# Reading the interface of a minibinder on the MUA-3 SEA domain

The surface covered by this binder was a patch of beta strands bordered by short helices and loops, on the SEA domain of the transmembrane cell adhesion receptor MUA-3 from Caenorhabditis elegans. The 63-residue minibinder lay against it with its second and third helices.

Target sequence: VVESWNVPLWVVRDKEKPIVFSESFDNPQTPVYKDYSKRLEKGIEGCYPHTELKNAFVTAEVNDIVNPVLMNASYDTGLLFNTTVHFRKGMVHVPSDAYYQLIKYVTKENNNEVGDSELYLNPTQP

Starting binder: MSLKEFLIKKGVWPFDKASMSPEERRQQVRKIFKAIGEYRKQTGDDEQVDEEAIEIYALMAKQ

Co-folded model of the target and the binder:
Amino acid sequence: VVESWNVPLWVVRDKEKPIVFSESFDNPQTPVYKDYSKRLEKGIEGCYPHTELKNAFVTAEVNDIVNPVLMNASYDTGLLFNTTVHFRKGMVHVPSDAYYQLIKYVTKENNNEVGDSELYLNPTQP
Amino acid sequence: MSLKEFLIKKGVWPFDKASMSPEERRQQVRKIFKAIGEYRKQTGDDEQVDEEAIEIYALMAKQ
Repeated sequence: VVESWNVPLWVVRDKEKPIVFSESFDNPQTPVYKDYSKRLEKGIEGCYPHTELKNAFVTAEVNDIVNPVLMNASYDTGLLFNTTVHFRKGMVHVPSDAYYQLIKYVTKENNNEVGDSELYLNPTQP
Repeated sequence: MSLKEFLIKKGVWPFDKASMSPEERRQQVRKIFKAIGEYRKQTGDDEQVDEEAIEIYALMAKQ
């Protein structure tokens, strides 16, 4: 049995290239959507073992990719990923920990890269 | 007004996943994100909105 959290992530760079939103990113049928989703899901799976939630984490899934300006006008680059992260029930005691433990590891320990995905978060997240 | 109260007033909350197809859920989440953006613009307190939004994110994943 799992307990789930929505973890939106603002991703701004693919390797050395800044990401510019286009309609192909918000269409699940495109190769780039599928590629980024798989890379981010695997990247997140690589992050939680380095956090206090390592024994709680089960899996992550990308539900959507949207233009980040939707949530904040100053987010005028990159992609906003709508992800769901699944944990073993009863093992996440602070409601915000799913989000903060991931962001802390990525930004403080992993140079803003999500696992080994070569996708990079903006240092300031939603 | 709290973020949750704002979302209710805008007609985008509660988020009833069980009554929605996968595509309907994607579009509803986009509406919620947009409403959070509107709330952020109106309140002007990004830190408070970020804290309130995390709770909304947690509730969105549950059904």

Every structure and outcome here was computed, and none was confirmed by experiment. Each candidate was made from the running best and compared with it.

## The charged patch and the N-terminal strand

The first candidate carried R30->H in helix 2, and its predicted affinity dropped. The binder's R30 had formed salt bridges with target D26 and D64 while resting against target V66. With histidine, the binder could not be placed reliably. Histidine is shorter and mostly neutral, so it probably could not bridge those acids.

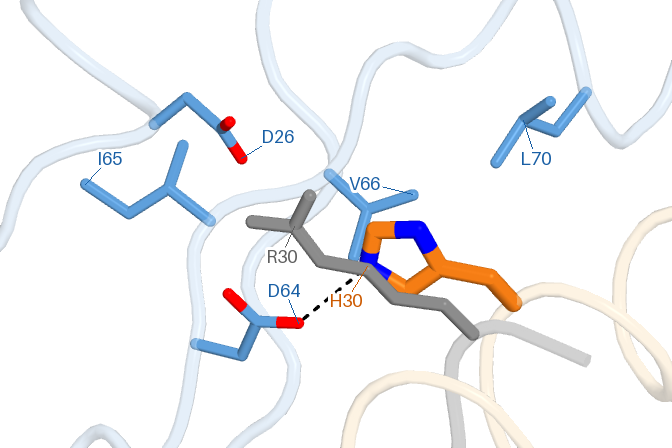
R30->H, with the old side chain in gray, the new one in orange, and target D26, D64, I65, V66 and L70 in blue. Here and below, any dashes link polar atoms that lie close in one sampled model; the description keeps to bonds found in a majority of the models.

With A61->T in helix 3, modelled engagement of the target stayed about the same. Alanine had sat against target W5 and N6. Threonine kept both and also reached target S4, while binder I36 lost touch with target M71. A small branched side chain seemed tolerable here, but the edit was not kept.

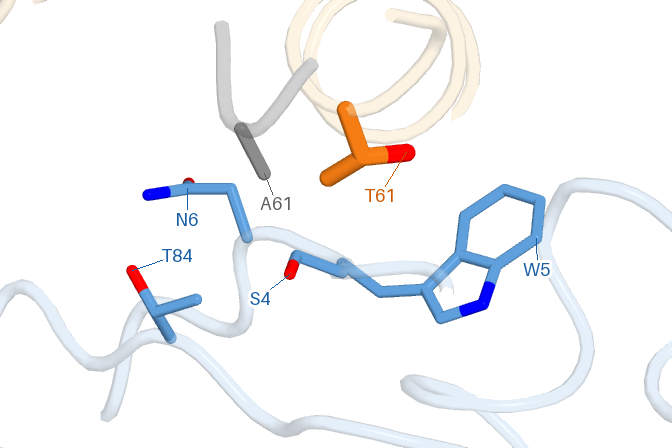
A61->T beside target S4, W5, N6 and T84.

When the binder took on R30->I and F33->M together, its predicted engagement was severely impaired, and no dependable binding arrangement emerged. Isoleucine removed the charge that had paired with target D26 and D64. Methionine replaced a ring that had nestled against target M71, L80 and N82. The histidine result made the loss of arginine a likely contributor, but the share due to F33->M remained unknown.

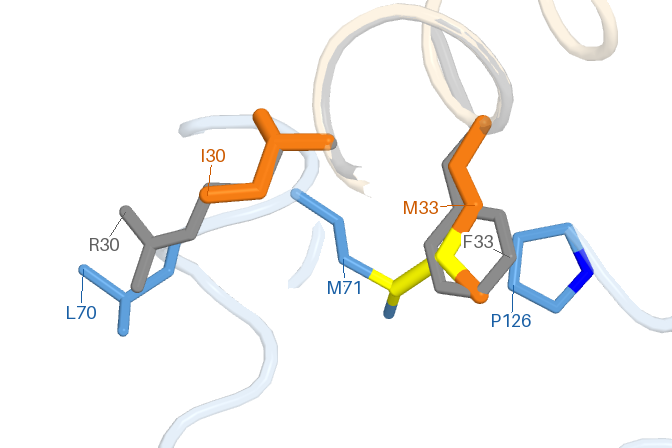
R30->I and F33->M near target L70, M71 and P126, with the old binder laid onto the new pose.

## Facing the target's helices

The next candidate combined D50->I and E55->Y in helix 3 and was predicted to bind far more tightly than the running best. Binder D50 had only grazed target Q125 and P126, and binder E55 had no consistent partner. Now isoleucine lay against target Q125 and tyrosine against target P95. Aromatic rings pair well with proline, and both new side chains are easier to bury than carboxylates, which could explain the gain.

Helix 2 responded too. Binder R30 added a hydrogen bond to the backbone of target I65 and contact with target L70, and binder F33 reached target P8, although binder R40 left target N72. Neither edit could be credited alone, and both were carried forward.

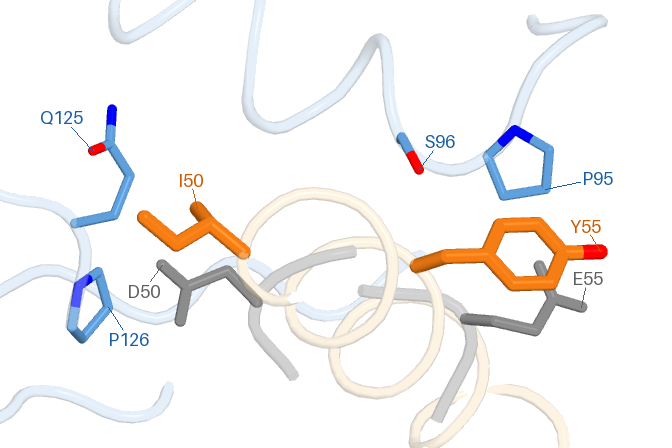
D50->I and E55->Y with target P95, S96, Q125 and P126.

The computed outcome of K34->M in helix 2 was no real change in binding. Both side chains leaned on target L70, suggesting that lysine's hydrocarbon stem already did what methionine could. Binder R26 picked up contacts with target D26 and P28 to no evident benefit, and lysine stayed.

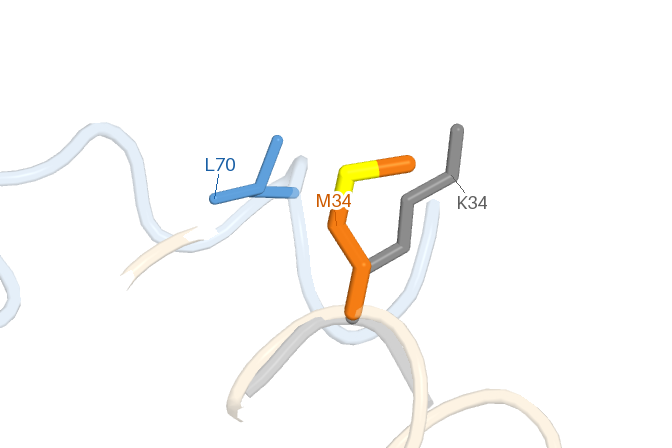
K34->M next to target L70.

## Where helix 3 crossed the strand

For A58->S, predicted affinity fell. Binder A58 had fitted against target W5 and P95, with a hydrogen bond between its backbone and that of target N6. Serine kept the bond and the W5 contact but lost P95. Among other shifts, binder R30 and R40 lost their hydrogen bonds to the target backbone. A hydroxyl probably suited this close, nonpolar spot less well than a bare methyl group.

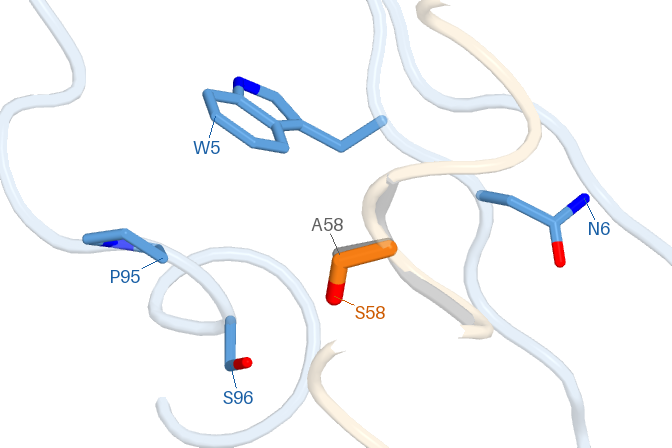
A58->S among target W5, N6, P95 and S96.

Modelled engagement by the A61->Q candidate weakened sharply. In the running best, the alanine touched target S4, W5 and N6, whereas glutamine touched target N6 and T84. New hydrogen bonds appeared elsewhere, but binder F33 came away from target M71, and binder Y57 lost its bond to the backbone of target P126. Since threonine had been tolerated in the starting design, the likely trouble was glutamine's length.

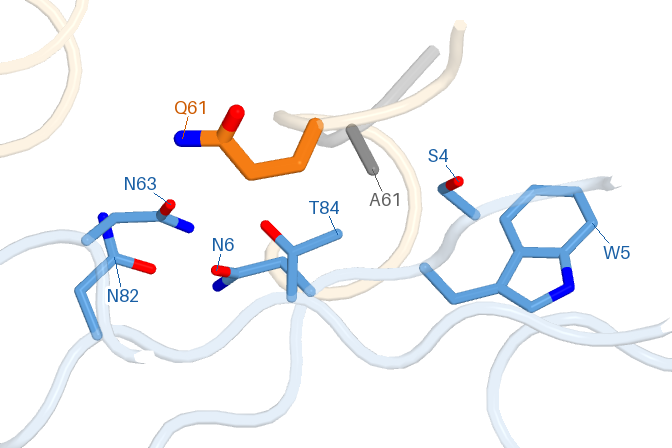
A61->Q with target S4, W5, N6, N63, N82 and T84.

Once the binder took on I50->N and Y57->F, its expected engagement was much poorer. Asparagine only brushed target Q125, where isoleucine had made firm contact. Phenylalanine stayed on target P8 and reached target M71, but lacked the hydroxyl for bonding to the backbone of target P126. Binder R30 also lost its salt bridge with target D26. Either edit, or both, could have been responsible.

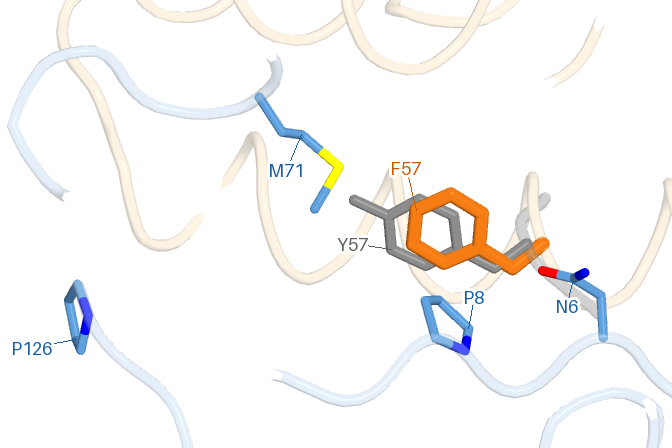
Y57->F near target N6, P8, M71 and P126.

The candidate with Y57->D and A58->D was predicted to be far looser than the running best, with no trustworthy placement on the target. It gave up the tyrosine's hold on target P8 and P126 and put a charge where alanine had met target W5 and P95. Burying neighbouring acids against such nonpolar surface would plausibly be costly, though their effects were not separated.

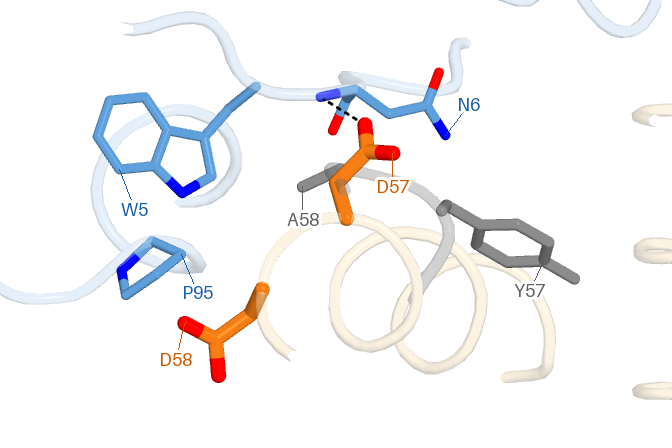
Y57->D and A58->D by target W5, N6 and P95, with the old binder superimposed on the new pose.

## Around target Y100 and the C-terminal tail

The predicted outcome of E51->A in helix 3 was a slight gain in binding. Glutamate and alanine both merely skimmed target Y100, so the contacts did not explain the difference. The edit joined the running best.

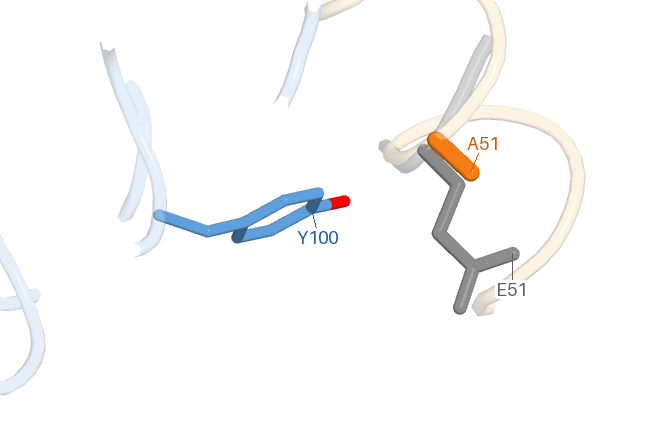
E51->A beside target Y100.

For R40->A with I54->Q, computed affinity declined steeply. Binder R40 had hydrogen-bonded to target Q125 and the backbone of target P126, and alanine made no lasting contact. Binder I54 had rested on target S96, Y99, Y100 and Q125, and glutamine kept all but Q125. Binder I50 and Y55 also slipped off their target partners. Lost hydrogen bonds and a polar group against aromatic rings were both reasonable suspects.

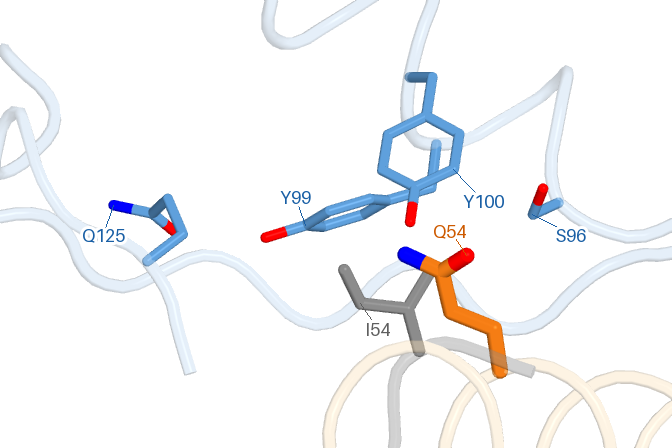
I54->Q with target S96, Y99, Y100 and Q125.

## Helix 2 beside target M71

With G37->D, modelled engagement fell away badly. The binder's glycine had made only glancing contact with target M71, and the aspartate candidate could not be positioned with confidence. Glycine may have let the helix approach closely, leaving little room for a charged side chain, although size and charge could not be told apart here.

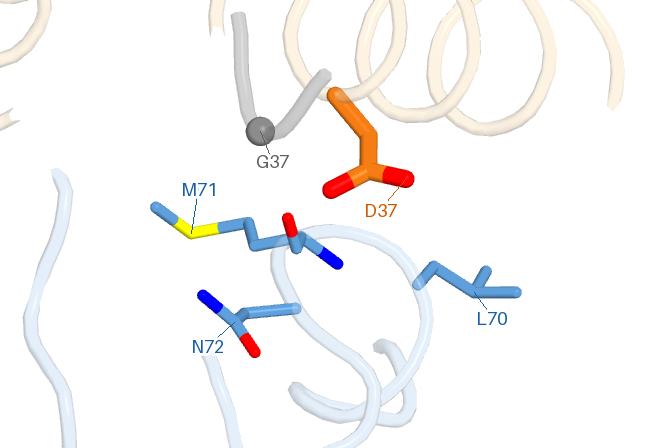
G37->D near target L70, M71 and N72.

## Helix 3 beside target W5 and P8

When the binder took on L59->M, its expected engagement was slightly enhanced. Leucine had hardly reached target W5, while methionine settled against both W5 and P95 of the target. Its longer, unbranched chain probably adapted more easily to those rings. This edit was carried forward.

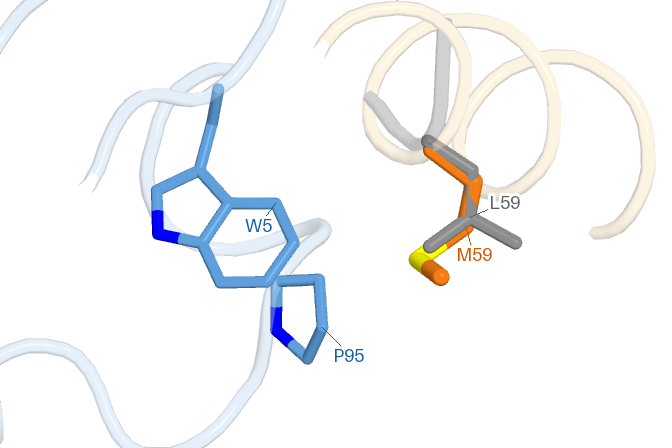
L59->M with target W5 and P95.

A candidate pairing Y57->F with M59->L was predicted to bind far more loosely than the running best. Phenylalanine touched target N6, V7, P8 and N82 but lost the backbone bond to target P126. Leucine retained target P95 and let go of target W5. Binder R30 and K34 also parted from target L70.

Because M59->L merely undid a slight gain, most of this large loss probably came from Y57->F. Wider contact by the ring apparently did not make up for the missing hydroxyl.

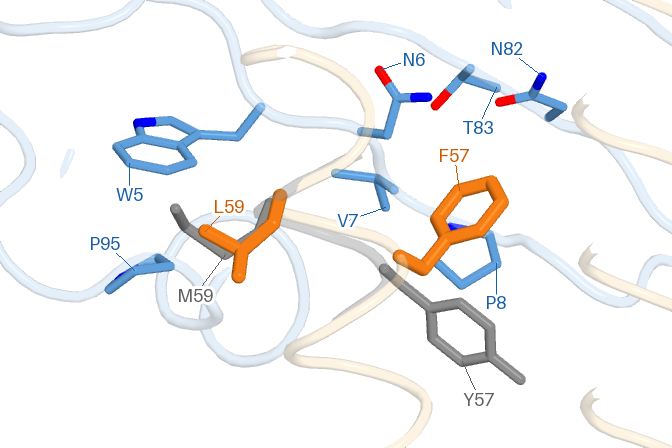
Y57->F and M59->L among target W5, N6, V7, P8, N82 and P95.

## The whole interface

The best design overall carried D50->I, E51->A, E55->Y and L59->M. It was predicted to bind far better than the start, with a confidently modelled interface.

Final binder: MSLKEFLIKKGVWPFDKASMSPEERRQQVRKIFKAIGEYRKQTGDDEQVIAEAIYIYAMMAKQ

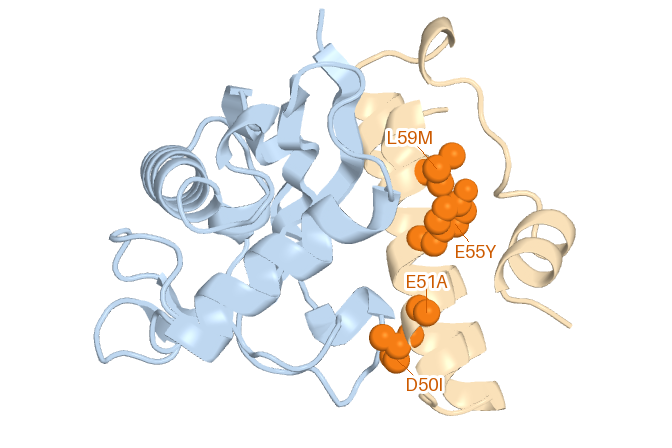
The final complex, with the target in pale blue, the binder in pale orange and the side chains that differ from the start as orange spheres.

On binder helix 2, the predictions favored arginine at position 30 to pair with target D26 and D64, and glycine over aspartate at 37. Binder F33 covered target P8, M71, L80 and N82, and binder R40 bonded to the target's tail, although these were only edited alongside other positions. Position 34 accepted lysine or methionine.

On binder helix 3, they favored largely nonpolar coverage: isoleucine at 50 and tyrosine at 55, as a pair, against target Q125 and P95, with small benefits from methionine at 59 and alanine at 51. Binder I54 lay on target Y99 and Y100, though it was never tested alone. Position 57 appeared to need tyrosine, with its ring on target P8 and its hydroxyl toward the backbone of target P126. Beside target W5 and N6, small side chains fared best: alanine at 58, and alanine or threonine at 61.

The predictions argued against replacing binder R30, dropping the hydroxyl of binder Y57, placing a long side chain at 61, or bringing polar and acidic groups into the close fit at 58.